Reading Substitutions in a Minibinder Against a DUF86 Protein

The starting design is a helical minibinder of 91 residues, set against the helices of a DUF86 domain-containing protein.

Target sequence: MSRSLRLYLKDILTSETKIKRYTQGMRVEDFVSDEKTHYAVVRNLQIIGEAVKNVPMEIRNQYPEAEWRKIAGLRDILAHTYFSLEDEIL

Starting design: SDPRHEKLLAAYNKKEKKVLKALKETNDPDKILAAWRPYNKVVAEGWNYLYKKQRNAKSVKEFDETFVQLIQMLPWTSMKVAIKLLELKEQ

Folding the sequences together gives this model.
Amino acid sequence: MSRSLRLYLKDILTSETKIKRYTQGMRVEDFVSDEKTHYAVVRNLQIIGEAVKNVPMEIRNQYPEAEWRKIAGLRDILAHTYFSLEDEIL
Amino acid sequence: SDPRHEKLLAAYNKKEKKVLKALKETNDPDKILAAWRPYNKVVAEGWNYLYKKQRNAKSVKEFDETFVQLIQMLPWTSMKVAIKLLELKEQ
């Protein structure tokens, strides 16, 4: 396994683990009202999204268990949906 | 509340424990994958349901609910499996 591939996979794992820890036991209302936790989760989703882009397609296809496209898409889901809701309000 | 999400999350947590146990107890890729497959099935079912729920969200509150539910089911133990299996191939 190349050194850079290992670093990208470690970044994904570390960021997912941070998100899990930050949101452990948290209710939806708690998350919405906790600006620090919200930004921390969004930041780690950005790190995941960038790291997934650098994992070779061949590796992603060999290990589909990680749901690579869905993981990469979480940041885009957040950005797209908030942007769309803001446009409706405007 | 979302009873379907609650059932999926409970199954997710149960299967996660089995994956973590296998990762600790064995280096046999077949045994690790056998523990992982039921976990991945629950993750895939949960995310497919939650994406559909998110697409139907009609408010910021509904969107935030689906977003939280998706991140509660992040497949971080699948990354542990992927890393371990890649490392075992190098040995």
């Amino acid at each position: 396994m190349s050194r850079s591939l290992r670093l990208y996979l470690k970044d994904i794992l570390t960021s997912e683990t941070k998100i899990k820890r930050y949101t452990q036991g948290m209710r939806v209302e708690d998350f919405v009202s906790d600006e620090k936790t919200h930004y921390a989760v969004v930041r780690n989703l950005q790190i995941i999204g960038e790291a997934v882009k650098n994992v070779p397609m061949e590796i992603r296809n060999q290990y589909p268990e990680a749901e690579w496209r869905k993981i990469a898409g979480l940041r885009d889901i957040l950005a797209h949906t908030y942007f769309s809701l803001e446009d409706e309000i405007l | 509340s979302d009873p379907r999400h609650e059932k999926l999350l409970a199954a997710y947590n149960k299967k996660e424990k089995k994956v973590l146990k296998a990762l600790k107890e064995t280096n046999d890729p077949d045994k690790i994958l056998a523990a992982w497959r039921p976990y991945n099935k629950v993750v895939a079912e949960g995310w497919n349901y939650l994406y559909k729920k998110q697409r139907n969200a009609k408010s910021v509150k509904e969107f935030d609910e689906t977003f939280v539910q998706l991140i509660q089911m992040l497949p971080w133990t699948s990354m542990k499996v992927a890393i371990k299996l890649l490392e075992l191939k190098e040995q």

On binder helix 2, W47 and Y51 lie against target K70 and its neighbours. Helix 3 places F67 among target F31, V41, L45 and L78, while helix 4 lays M79 against target I12, L13 and W68 and ends in salt bridges to target R6. Nothing here was measured; structures and outcomes alike are computed predictions. Each design is compared with the baseline, the best design so far, and every substitution is in the binder.

1. Binder Q54 grazes target I77 and T81, while F63 rests on target L78, T81 and Y82. Is Q54->M + F63->V favourable or unfavourable for binding? Prediction: favourable, and both enter the baseline. M54 now meets target L78, and V63 sits against target T81, Y82 and L85. Methionine may supply the nonpolar cover for L78 that the smaller valine gives up, though neither substitution is tested alone.

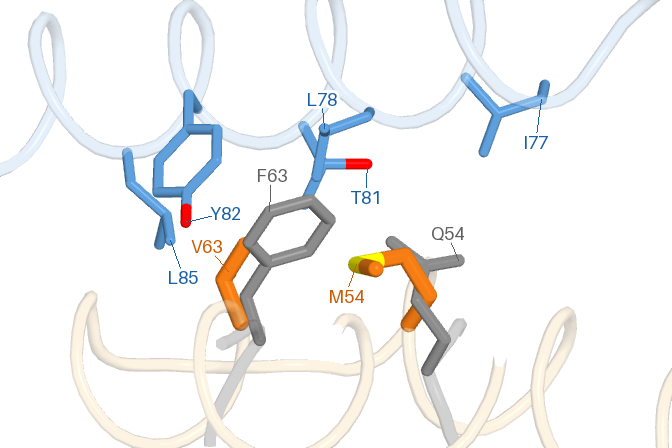
Q54->M + F63->V near target L78, T81, Y82 and L85, with old side chains gray, new ones orange and target residues blue. The close-ups each come from a single predicted structure, whose polar contacts are dashed; a bond that most other predictions lack is treated as absent in the text.

2. Binder A44 only brushes target E67, and E87 forms a salt bridge with target R6. Should A44->K + E87->W be considered a downgrade? Prediction: yes, a downgrade, so the baseline stays. K44 scarcely reaches target E65 and E67, and W87 only skims target M1 and R6. A charge pair is traded for glancing contacts, which plausibly explains the loss.

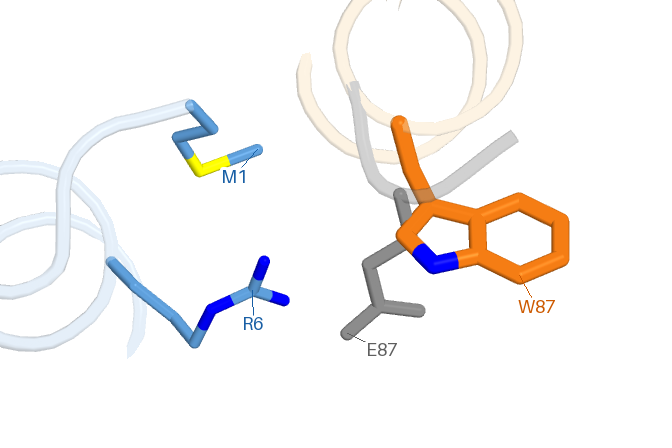
E87->W beside target M1 and R6.

3. Binder W47 covers target K70, I71 and L74, while D64 touches target V32 and hydrogen-bonds to target Y82. If built, would W47->Y + D64->F beat the baseline? Prediction: probably not; it would fall far short, and is dropped. The binder cannot be placed reliably, so there are no new contacts to interpret. Phenylalanine cannot make the aspartate's hydrogen bond, which is one possible cause.

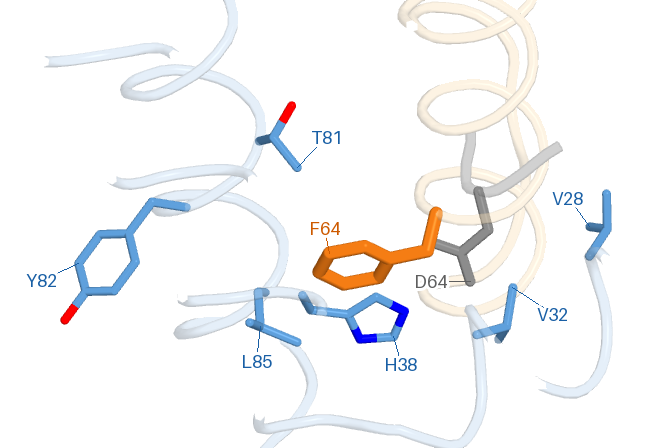
D64->F with target V32, H38 and Y82.

4. Binder A44 lies just within reach of target E67, and binder L74, in a loop, leans on target I19. What is the likely effect of A44->W + L74->N? Prediction: a large loss in binding; neither is kept. W44 hydrogen-bonds to the target E65 backbone and takes over target K70 and I71 from binder W47, while N74 finds no lasting partner. Crowding on helix 2, the lost nonpolar loop contact, or both may be responsible.

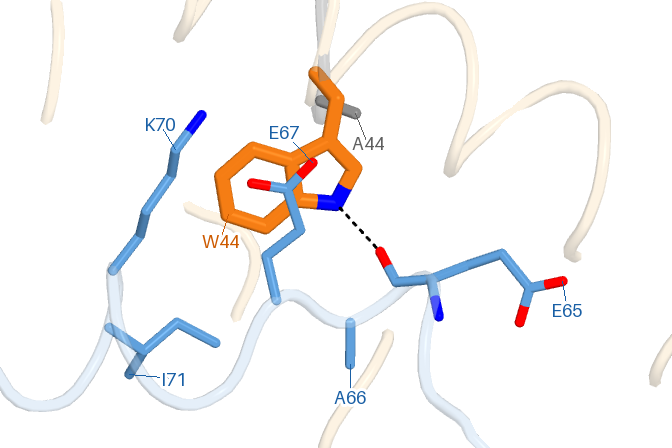
A44->W among target E65, E67, K70 and I71.

5. Binder S59, in a loop, skims target L85, and V63 contacts target T81, Y82 and L85. With S59->V + V63->M, does the binder become less sticky? Prediction: no, about equally sticky, and the baseline stands. V59 makes no consistent contact, and M63 keeps the valine's partners, suggesting that extra length adds little here.

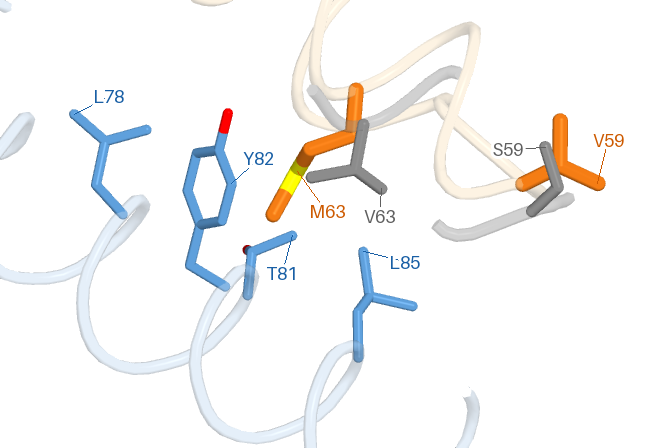
S59->V + V63->M near target T81, Y82 and L85.

6. Binder V68 sits on target V28 and F31, and I83 on target L9 and L13. Does V68->F + I83->Y push affinity up or down? Prediction: up, and both are carried forward. F68 keeps its partners and adds target M26 and R27, while Y83 lies against target M1, R6 and L9. The rings probably cover more surface, but their contributions cannot be separated.

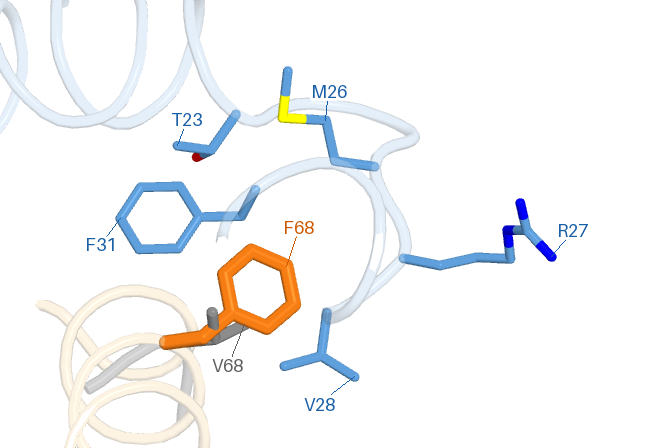
V68->F beside target M26, R27, V28 and F31.

7. Binder E65 rests against target V28, and W76, at the start of helix 4, against target E16 and K20. Is E65->D + W76->P favourable or unfavourable? Prediction: favourable, making this the baseline. D65 nearly lets go of target V28, while P76 keeps both partners. Target K20 exchanges its salt bridge to binder E16 for hydrogen bonds to binder Y12 and the Q72 backbone. Proline often suits a helix's first turn and may permit this rearrangement.

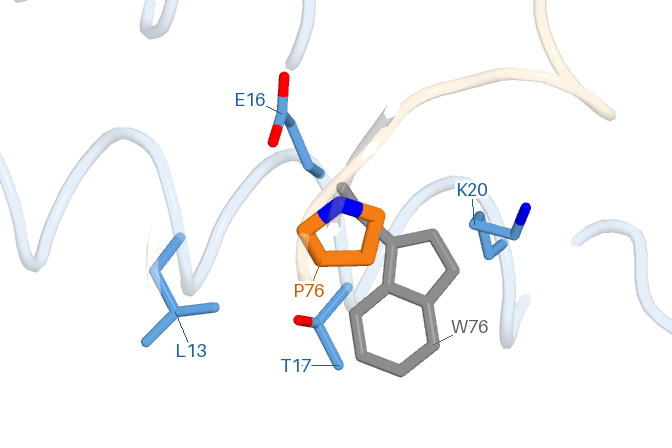
W76->P near target E16 and K20.

8. Binder V43 grazes target E67, V60 grazes target Y82 and L85, P76 meets target E16 and K20, and S78 has no regular partner. Is V43->L + V60->K + P76->T + S78->Q a downgrade? Prediction: yes, and none is retained. L43 and K60 make little or no contact, T76 shifts to target L13, and Q78 hydrogen-bonds to the target E65 backbone. Binder Y12 loses its bond to target K20, which may matter, but four simultaneous changes obscure the cause.

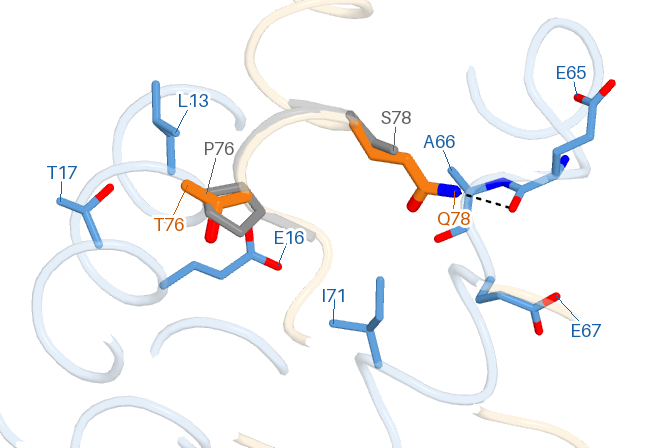
P76->T + S78->Q with target L13, E16, E65 and A66.

9. Binder Y12 hydrogen-bonds to target K20, and the loop residue P75 touches target I71. Would Y12->E + P75->F outdo the baseline? Prediction: probably not; it would fall short, and is set aside. E12 has no stable contact, and F75 turns to target K20. Binder F67 and L70 also lose target L74, so replacing the rigid proline may unsettle the neighbouring helix.

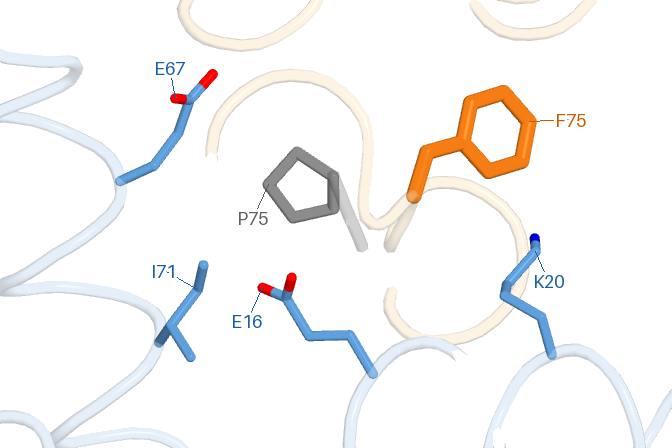
P75->F near target K20 and I71.

10. Binder A82, on helix 4, lies against target Y63. What is the likely effect of A82->I? Prediction: a gain in binding, and it joins the baseline. I82 reaches target L9 and W68 as well as Y63. This substitution stands alone and earns the credit, most likely by filling nonpolar space that alanine leaves open.

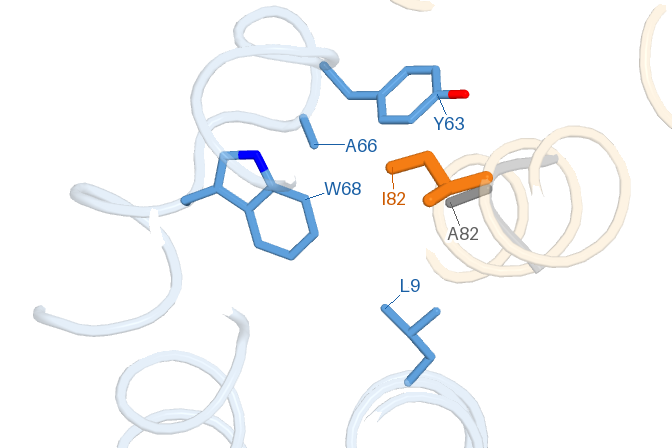
A82->I among target L9, Y63 and W68.

11. Binder F67 nestles among target F31, H38, V41, L45 and L78, and M79 contacts target I12, L13 and W68. Does F67->L + M79->I make the binder less sticky? Prediction: no, about as sticky, so the baseline is unchanged. L67 retains only target F31 and L78, while I79 adds target L9. Both sites stay hydrophobic, and gains may offset losses.

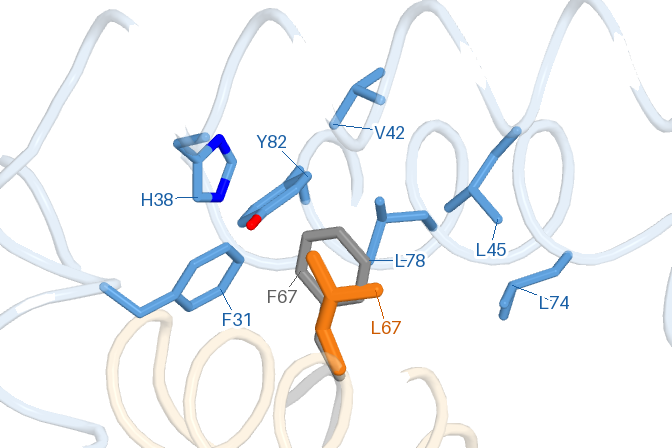
F67->L with target F31, H38, L45 and L78.

12. Binder F67 occupies that same largely nonpolar pocket, and binder L74 rests on target I19. Which way does F67->K + L74->K move affinity? Prediction: down, by a wide margin, and both are discarded. K67 hydrogen-bonds to the backbone of target L78 and H80, abandoning most of the pocket, and K74 lies against target K20. Charged side chains appear to be poor replacements at these oily sites.

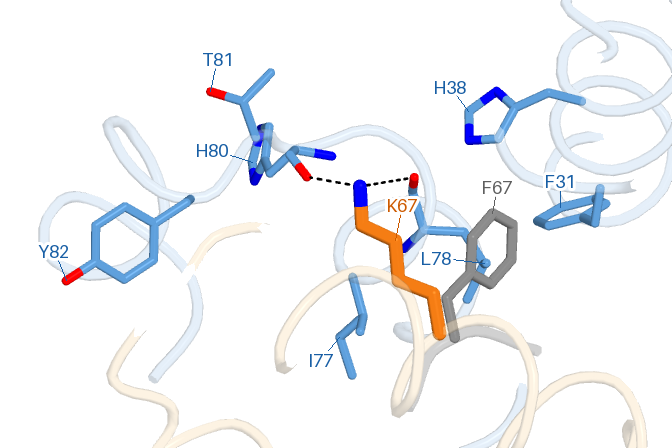
F67->K near target F31, L78 and H80.

13. Binder A44 makes only faint contact with target E67. Is A44->R by itself favourable or unfavourable? Prediction: neither; it looks neutral, and the baseline keeps alanine. R44 lies along target E67 without forming a salt bridge. Bringing opposite charges near each other seems insufficient here.

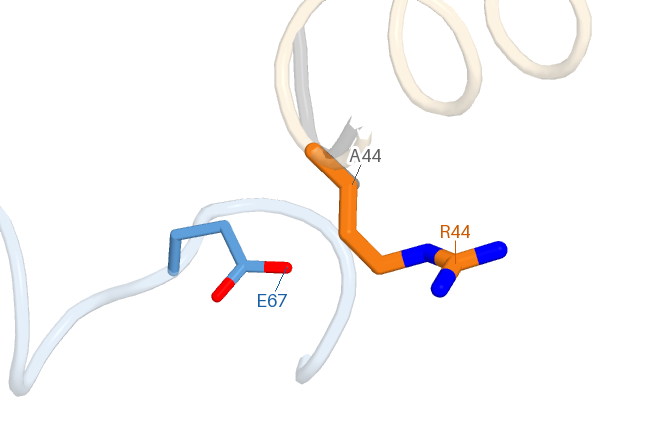
A44->R beside target E67.

14. Binder F67 fills the pocket lined by target F31 and L78, and L70 touches target L74. Should we count F67->R + L70->Y as a downgrade? Prediction: yes, so the baseline holds. R67 keeps only target L78, Y70 moves to target I77 and L78, and binder Y51 loses its hold on target K70. The pocket again seems to disfavour a positive charge, though the tyrosine may share the blame.

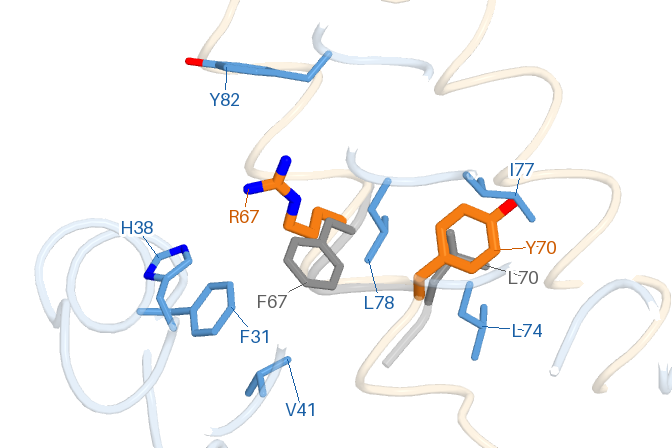
F67->R + L70->Y with target F31, L74, I77 and L78.

15. Binder N40 touches target E65, A44 brushes target E67, W47 covers target K70, I71 and L74, and Y83 meets target M1, R6, L9 and K10. Would N40->A + A44->R + W47->F + Y83->I beat the baseline? Prediction: most likely, yes, and all four are adopted. A40 keeps target E65, R44 meets target E67 despite the like charge of target K70 nearby, F47 holds target K70 and I71, and I83 keeps target L9. Binder R37 gains a salt bridge to target E65, so helix 2 may seat better, but no single substitution can claim the gain.

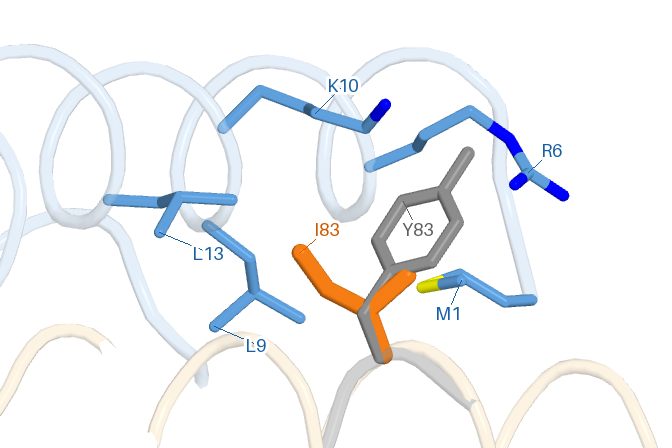
Y83->I near target M1, R6, L9 and K10.

16. Binder N13 has no persistent target contact, while M79 lies against target I12, L13 and W68. What effect should we expect from N13->K + M79->V? Prediction: likely no real change, and neither is carried forward. K13 remains unengaged, and V79 touches target L9 and L13. Position 79 appears to accept several nonpolar shapes.

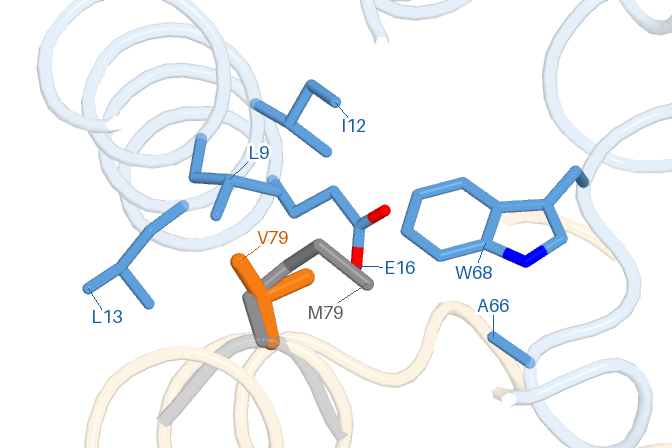
M79->V among target L9, I12, L13 and W68.

17. Binder E45 has no regular target partner, V63 meets target T81, Y82 and L85, F67 fills its pocket, and L70 touches target L74. Is the binder less sticky with E45->K + V63->A + F67->L + L70->F? Prediction: no, about equally sticky, and the baseline remains. K45 stays free, the A63 backbone hydrogen-bonds to target Y82, L67 holds target F31, H38 and L78, and F70 keeps target L74. This face of helix 3 seems to tolerate resizing while it stays nonpolar.

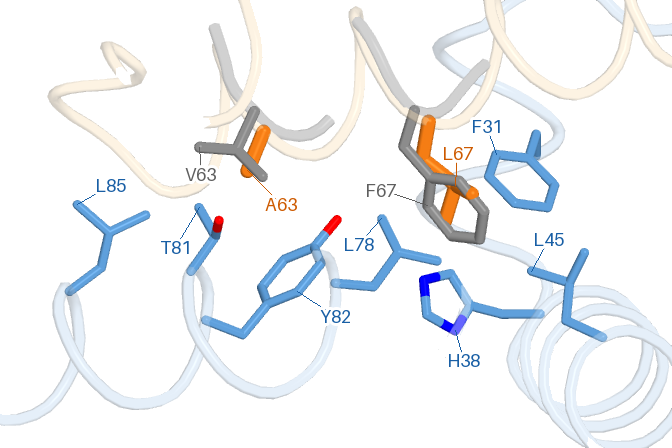
V63->A + F67->L with target F31, H38, L78 and Y82.

The best overall is design 15, predicted to bind far better than the start, with a confidently modelled interface. It carries N40->A + A44->R + W47->F + Q54->M + F63->V + E65->D + V68->F + W76->P + A82->I, with position 83 back at isoleucine.

Final design: SDPRHEKLLAAYNKKEKKVLKALKETNDPDKILAAWRPYAKVVREGFNYLYKKMRNAKSVKEVDDTFFQLIQMLPPTSMKVIIKLLELKEQ

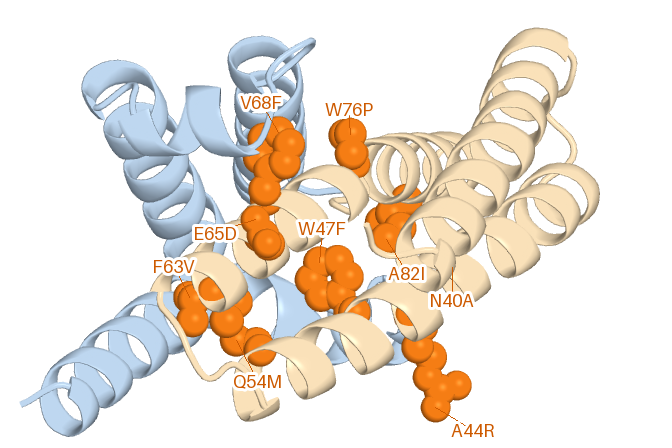
The whole final complex, with the target pale blue, the binder pale orange and side chains that differ from the start as orange spheres.

What, then, does this target want? The predictions favour a broad nonpolar binder face. Position 67 takes phenylalanine, or leucine in the combinations tried, in the pocket around target F31 and L78, supported by binder F47, M54, F68, I71 and L74. Isoleucine at 82, against target Y63 and W68, is the one gain shown in isolation. Binder positions 63 and 79 accept several nonpolar side chains, and proline suits 76.

Around that face, the favoured designs keep polar links from binder Y12 to target K20, D64 to target Y82 and E87 to target R6, and the best adds R37 to target E65. The predictions argue against a positive charge at binder position 67, a polar or charged residue at 74, and aromatic replacements at 64, 75 or 87, although each warning comes from substitutions made in pairs.